How does a protein grip a surface that is both greasy and charged? This site on a DUF7768 domain-containing protein mixes aromatic rings, which favor nonpolar cover, with lysines and an arginine, which need water or polar partners. The binder was a nanobody, with loops CDR1 to CDR3 on a supporting framework. Nothing was measured: the structures and binding effects were a prediction model's guesses, though presumably sensible ones.

The target: MSRMKKLIYTAMSKKNFFQKWRIVKFVLENGQVPLNPFMLFDYFLVDSIDHDLVRNSNNAIIERCDELWTFGEIADGVKKEIEIAKKLNKPIKYFDISKLPEEIKEIQENKIIFEGD

The starting nanobody: QVQLQESGGGLVQAGGSLRLSCVASGRSISDDTMVWFRQAPGKERKFVAAIEGGRTGYAESVKGRFTISRDNAKNTVHLQMNSLKPEDTAVYYCHSFDRFTLKEYWGKGTQVTVSS

The two are predicted to dock like this:
């Protein structure tokens, strides 16, 4: 019997950077532990190192997380993260954030919206 | 006590400009994610613009017309609104998120009315 909370990779488009604190709060209020890539790799750090190093680090983090939860429209980078989670058979949840600050709502995979579509 | 106070709203003709200000007291906002939201009558509150450090973001409907900026010395965030349209009519709210306590702070709002 596990007493440990699940570690949740919070996948999101960088255009939603201003929502990261609400996303983290939502995961905490759902009883789980959030791991948000934009809080872990602050803009200062990202601007000062090769972006491929950040990408590879995020992929390694997904491998260690229990689940991947997406927030908002699916950017190209998040598509790749979803593919990694699927390959590793990790549970994936999809959340619509279009009604923030009012609510974050789970949606089915067939309802997701891709950026640029 | 943390307080956000908006000012600068009013009545303006389409094509005009307004500059909103949000002054914070009770804490420094220099490290916060600061956001402007707006709410038209009978509608849900919607994102307008955000600033965090040197990064800014805008709703598509205001991109190129609105500019968010921050004056850390005055603990103030501004929203410069140019080329205003009747669709911009709303109460505009200043918002900050405290990263340590995960508490949100909202201003009381300032009315912007754009006449055709």
């Amino acid at each position: 019997m596990s007493r440990m909370k699940k570690l949740i990779y919070t996948a999101m488009s960088k255009k939603n950077f201003f929502q990261k604190w609400r996303i983290v709060k939502f995961v905490l209020e759902n009883g789980q532990v959030p791991l948000n890539p934009f809080m872990l790799f602050d803009y200062f750090l990202v601007d000062s190192i090769d972006h491929d190093l950040v990408r590879n680090s995020n992929n390694a983090i997904i491998e260690r997380c229990d689940e991947l939860w997406t927030f908002g429209e699916i950017a190209d980078g998040v598509k790749k993260e979803i593919e990694i989670a699927k390959k590793l058979n990790k549970p994936i949840k999809y959340f619509d954030i279009s009604k923030l600050p009012e609510e974050i709502k789970e949606i089915q995979e067939n309802k997701i919206i891709f950026e640029g579509d | 006590q943390v307080q956000l106070q908006e000012s600068g709203g009013g009545l303006v003709q389409a094509g005009g400009s307004l500059r909103l200000s949000c002054v914070a007291s009770g804490r420094s906002i220099s490290d916060d994610t600061m956001v402007w939201f707006r709410q038209a009558p009978g509608k849900e509150r919607k994102f307008v613009a955000a600033i965090e450090g040197g990064r800014t973001g805008y709703a598509e409907s205001v991109k190129g017309r609105f500019t968010i900026s921050r004056d850390n010395a005055k603990n103030t965030v501004h929203l410069q609104m140019n080329s205003l349209k009747p669709e911009d009519t709303a109460v505009y709210y200043c918002h900050s998120f405290d990263r340590f306590t995960l508490k949100e702070y909202w201003g009381k709002g300032t009315q912007v009315t754009v006449s055709s």

Numbering runs sequentially along each chain, not by an antibody scheme. All replacements were in the binder.

## Step 1: Positions 35, 56, 102

Val35→Thr, Thr56→Ala and Leu102→Arg changed residues that, respectively, lay against target Phe18, grazed Phe17 and leaned on Lys25. Predicted affinity was lower than for the starting design, which stayed. No reliable pose emerged to explain why.

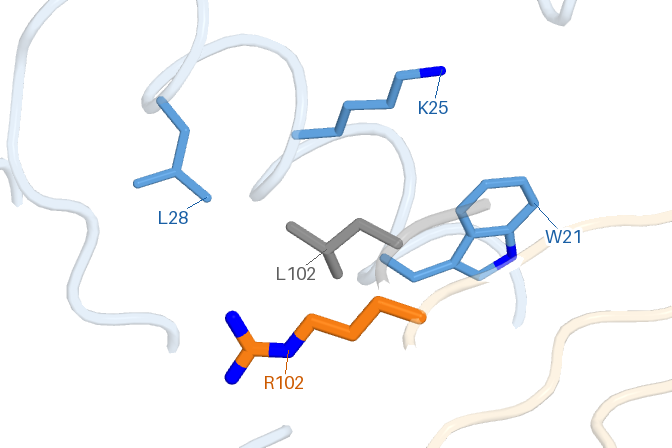
Leu102→Arg, with the old side chain gray, the new orange, and target Trp21, Lys25 and Leu28 blue. Only one of the repeated predictions is pictured each time, with dashes for its possible hydrogen bonds; the description keeps to bonds found in a majority of the models.

## Step 2: Positions 57, 97

Gly57→Tyr and Phe97→Tyr came next; the glycine had skimmed target Phe17, and the phenylalanine had covered Trp21 and Lys25. The pair was predicted to be harmful and was dropped. The binder's placement was too uncertain to blame either tyrosine.

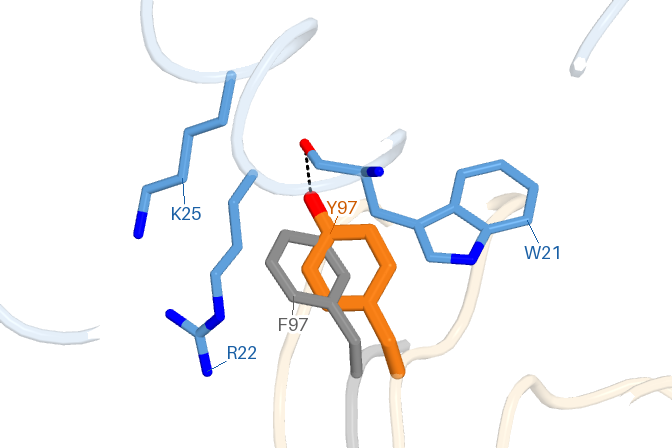
Phe97→Tyr beside target Trp21, Arg22 and Lys25.

## Step 3: Positions 55, 102

Arg55→His altered a CDR2 contact with target Phe17 and Tyr43, and Leu102→Trp a CDR3 contact with Lys25. Predicted affinity was higher, making this the running best. His55 retained target Tyr43, while Trp102 reached Val24 and Leu28. That nonpolar contact may have outweighed the binder's lost packing and salt bridge with target Lys25, though neither replacement was tested alone.

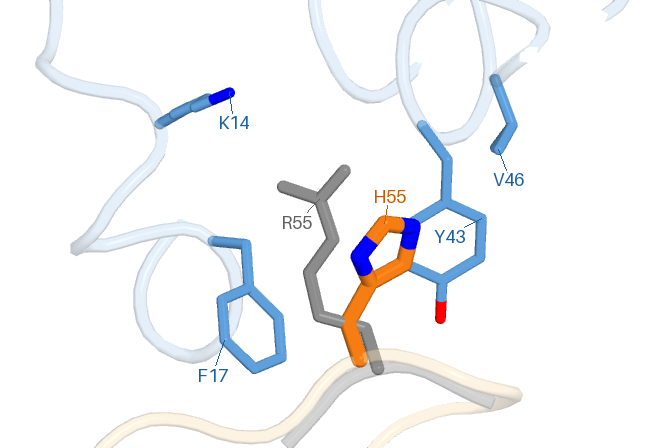
Arg55→His among target Lys14, Phe17, Tyr43 and Val46.

## Step 4: Positions 55, 97, 102

His55→Ile, Phe97→Val and Trp102→Leu exchanged rings that met target Tyr43, Trp21 and the Val24/Leu28 patch, respectively. The set was predicted to be very harmful and was discarded. Ile55 still met target Tyr43, but Val97 lost Trp21, and Leu102 shifted to Trp21 and Lys25. The smaller CDR3 side chains probably covered this surface poorly.

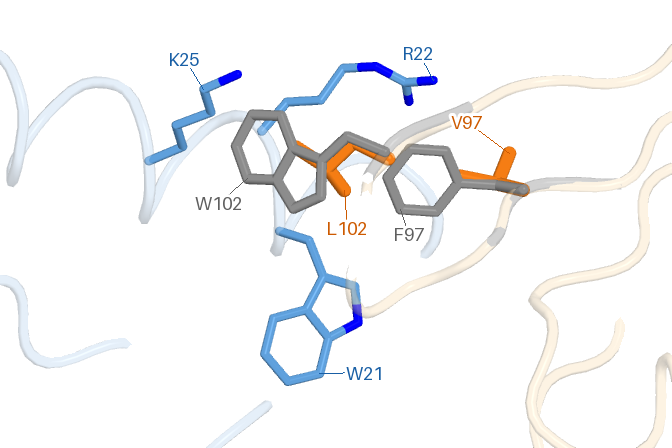
Trp102→Leu and Phe97→Val near target Trp21, Arg22 and Lys25, with the old binder overlaid on the new pose.

## Step 5: Positions 33, 102

Thr33→Trp enlarged a CDR1 neighbor of target Phe18, while Trp102→Met replaced the ring on Val24 and Leu28. Predicted affinity was far lower, so the running best stood. Without a trustworthy pose, the cause remained open.

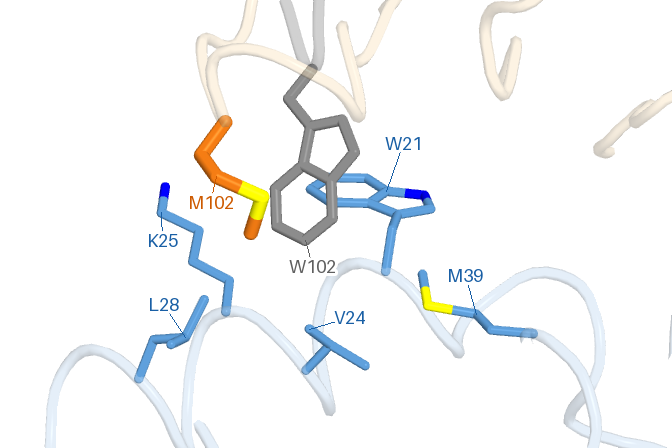
Trp102→Met with target Trp21, Val24, Lys25, Leu28 and Met39.

## Step 6: Positions 57, 104

Gly57→Leu added bulk at the edge of target Phe17, and Glu104→Gln neutralized a residue that lay on Trp21 and paired with Arg22. Together they were predicted to be very harmful, and neither survived. Losing the salt bridge was a plausible cause, but no dependable structure showed it.

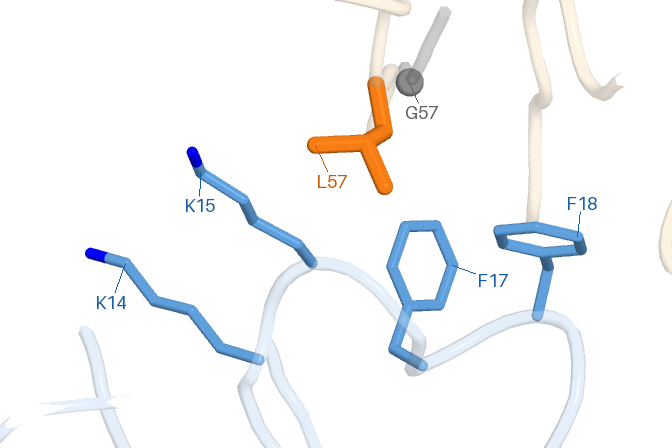
Gly57→Leu near target Lys14, Lys15, Phe17 and Phe18.

## Step 7: Position 97

Phe97→Trp, alone, enlarged the ring against target Trp21. It was predicted to be helpful and joined the running best. Trp97 kept that partner, and binder Glu44 gained contact with target Glu102. The broader indole presumably covered the target's tryptophan better.

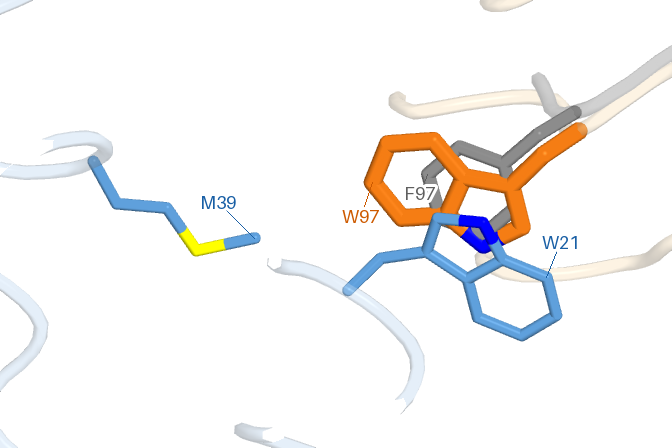
Phe97→Trp beside target Trp21 and Met39.

## Step 8: Positions 56, 57, 99

Thr56→Ala and Gly57→Ser changed residues brushing target Phe17, and Arg99→His one brushing Asp42. Predicted affinity came out much lower, and the set was dropped. Ala56 had no lasting contact, and Ser57 remained peripheral. His99 packed against and hydrogen-bonded to target Trp21, while binder Glu104 lost that ring, so histidine may have disturbed a better arrangement.

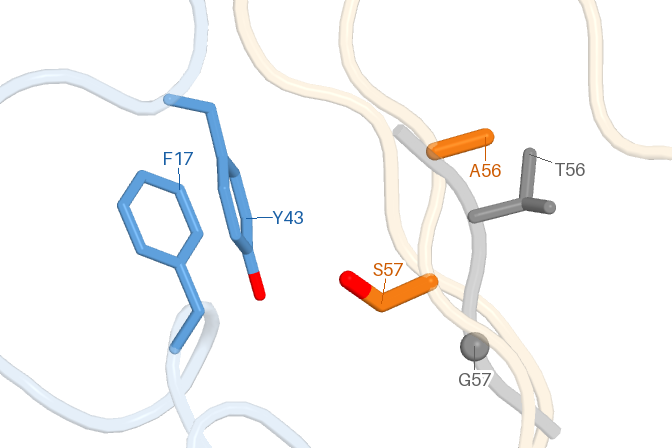
Gly57→Ser and Thr56→Ala near target Phe17 and Tyr43.

## Step 9: Positions 51, 57, 103

Gly57→Ser returned with Ile51→Thr and Lys103→Arg. The glycine had grazed target Phe17; the others had no steady partner. This combination was predicted to be helpful and became the running best. Ser57 now hydrogen-bonded to the backbone of target Lys15 and nestled against Phe17 and Phe18. Thr51 made only a glancing contact, Arg103 none that lasted, and Trp102 lost target Leu28. Serine's new contacts were the likeliest explanation, but step 8 suggested that they depended on the accompanying replacements.

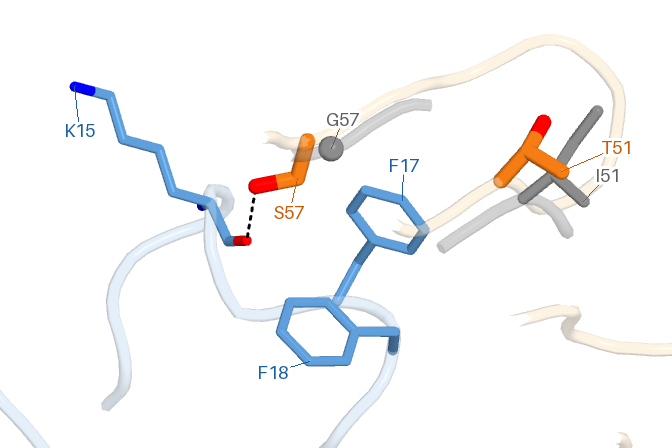
Gly57→Ser and Ile51→Thr with target Lys15, Phe17 and Phe18.

## Step 10: Position 51

Thr51→Lys put a charge where threonine had just reached target Phe17. It was predicted to be harmless but no improvement, and was not kept. Lysine stayed equally marginal, which probably explained the tolerance.

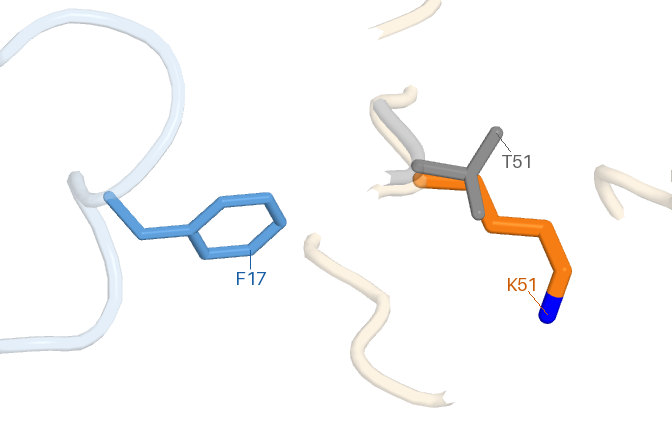
Thr51→Lys beside target Phe17.

## Step 11: Positions 33, 97

Thr33→Val changed a contact with target Phe18, and Trp97→Leu removed a ring that by now spanned Trp21 and Met39. With predicted affinity far lower, both were discarded. Val33 added target Trp21 to its contacts, while Leu97 kept Trp21 but lost Met39. This fitted a preference for a large ring at 97, although valine could have contributed.

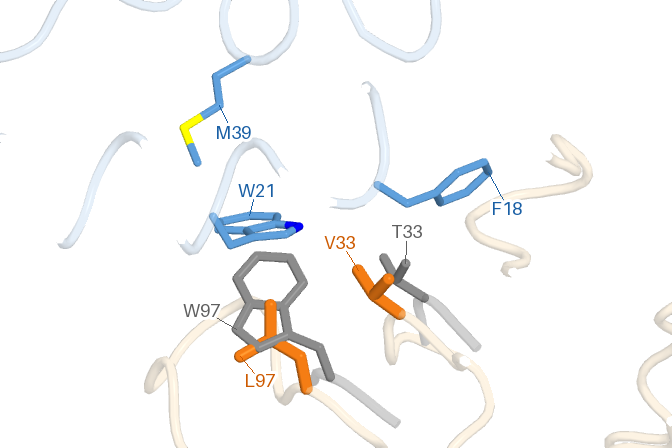
Trp97→Leu and Thr33→Val among target Phe18, Trp21 and Met39.

## Step 12: Positions 35, 52, 95

Val35→Leu, Glu52→Gly and His95→Asp came together. Valine had touched target Phe18, glutamate had lain on Phe17 and paired with Lys20, and histidine had hydrogen-bonded to Arg22. The trio was predicted to be strongly harmful and was left behind. Leu35 kept target Phe18 and Asp95 formed a salt bridge with Arg22, but Gly52 lost glutamate's partners. Binder Phe47 and Ser57 also lost packing, suggesting a loosened grip around the target's phenylalanines.

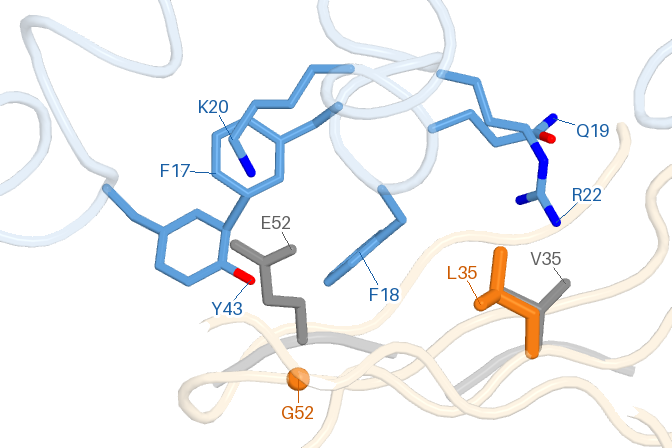
Glu52→Gly and Val35→Leu with target Phe17, Phe18, Gln19, Lys20, Arg22 and Tyr43.

## Step 13: Position 104

Glu104→Pro replaced the acid engaging target Trp21 and Arg22. Predicted affinity was much lower, so glutamate stayed. Proline scarcely reached the arginine, and new contacts elsewhere in CDR3 apparently could not make up for the salt bridge. Proline may also have strained the backbone.

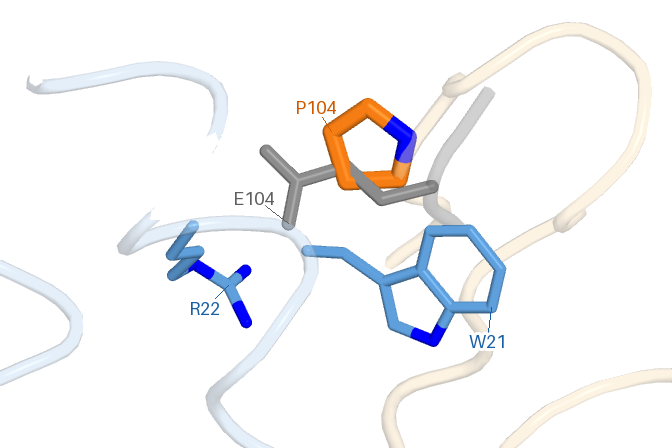
Glu104→Pro beside target Trp21 and Arg22.

## Step 14: Position 35

Val35→Glu introduced an acid where valine rested on target Phe18. This was predicted to be very harmful, and valine remained. Glu35 gained a salt bridge with target Arg22, but binder Phe47 lost target Phe18, and Ser57 lost its backbone hydrogen bond. A charge in this nonpolar cluster probably cost more than the pairing repaid.

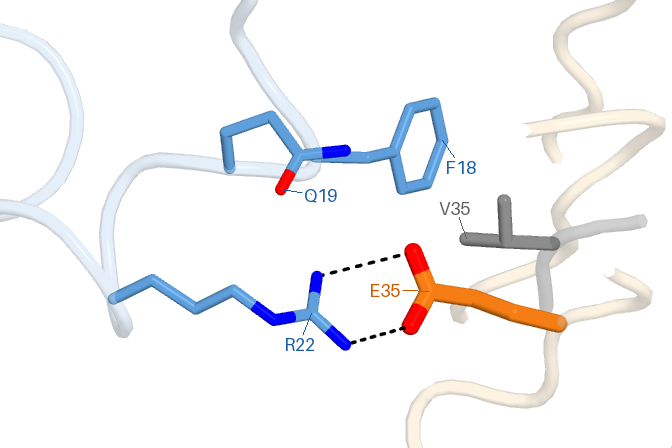
Val35→Glu near target Phe18, Gln19 and Arg22.

## Step 15: Position 56

Thr56→Tyr enlarged a residue on the fringe of target Phe17. Predicted affinity was essentially unchanged, and the running best stood. Tyrosine also only skimmed that ring, so its bulk apparently added little.

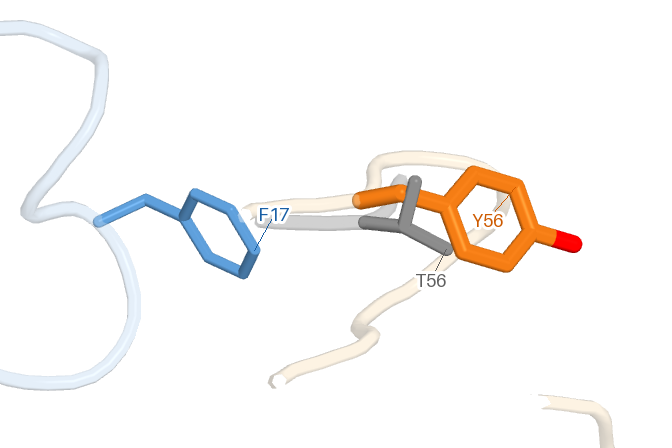
Thr56→Tyr beside target Phe17.

## Step 16: Positions 51, 104

Thr51→Tyr changed a faint contact with target Phe17, and Glu104→Tyr the partner of Trp21 and Arg22. They were predicted to be severely harmful and were dropped. Tyr51 remained peripheral and Tyr104 found no stable partner. In the framework, Arg45 lost its salt bridge with target Glu102, and Trp106 lost target Pro101. Given steps 6 and 13, removing Glu104 was the likelier cause.

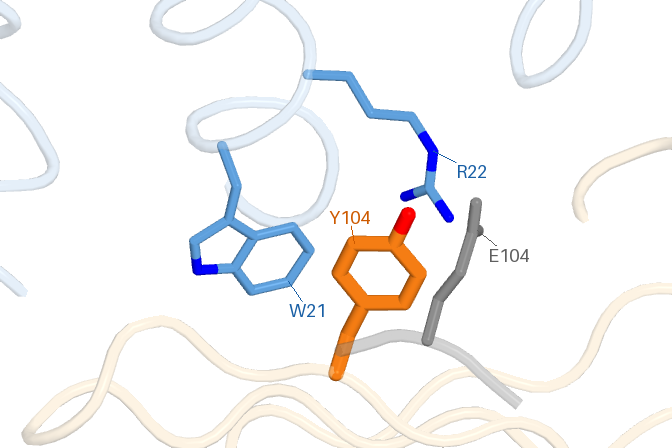
Glu104→Tyr near target Trp21 and Arg22.

## What the predictions favored

The overall best came from step 9, with far higher predicted affinity than the start and a confidently modelled interface. It carried Ile51→Thr, Arg55→His, Gly57→Ser, Phe97→Trp, Leu102→Trp and Lys103→Arg.

Its sequence: QVQLQESGGGLVQAGGSLRLSCVASGRSISDDTMVWFRQAPGKERKFVAATEGGHTSYAESVKGRFTISRDNAKNTVHLQMNSLKPEDTAVYYCHSWDRFTWREYWGKGTQVTVSS

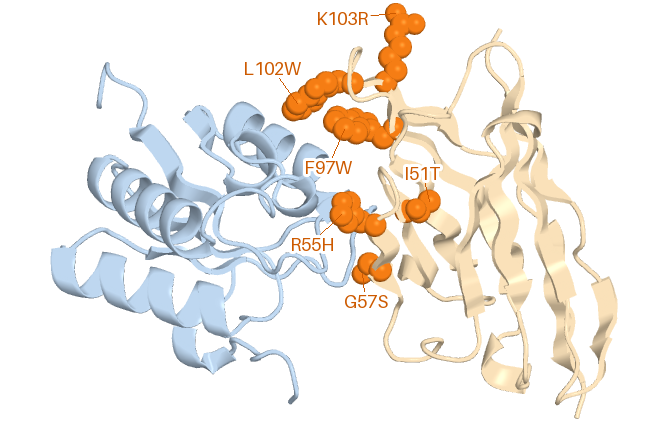
The whole final complex, target pale blue and binder pale orange, with side chains that differ from the start as orange spheres.

The predictions favored broad rings in CDR3, with Trp97 and Trp102 covering target Trp21, Val24 and Met39; only Trp97's benefit was isolated. Around target Phe17 and Phe18, they favored compact, uncharged Thr33, Val35, Ala50 and Ser57, flanked by Phe47 and His55, with the serine also bonding to the target's backbone.

The target's charges had well-placed partners: binder Glu52 for Lys20, and binder Glu104 and His95 for Arg22. Framework Phe37, Glu44, Arg45 and Trp106, never varied, held the target loop from Lys99 to Glu102. Binder positions 51 and 56 tolerated change.

The things to avoid, by these predictions, were shrinking the CDR3 rings, giving up Glu104, and placing an acid at position 35, even one that made a new salt bridge.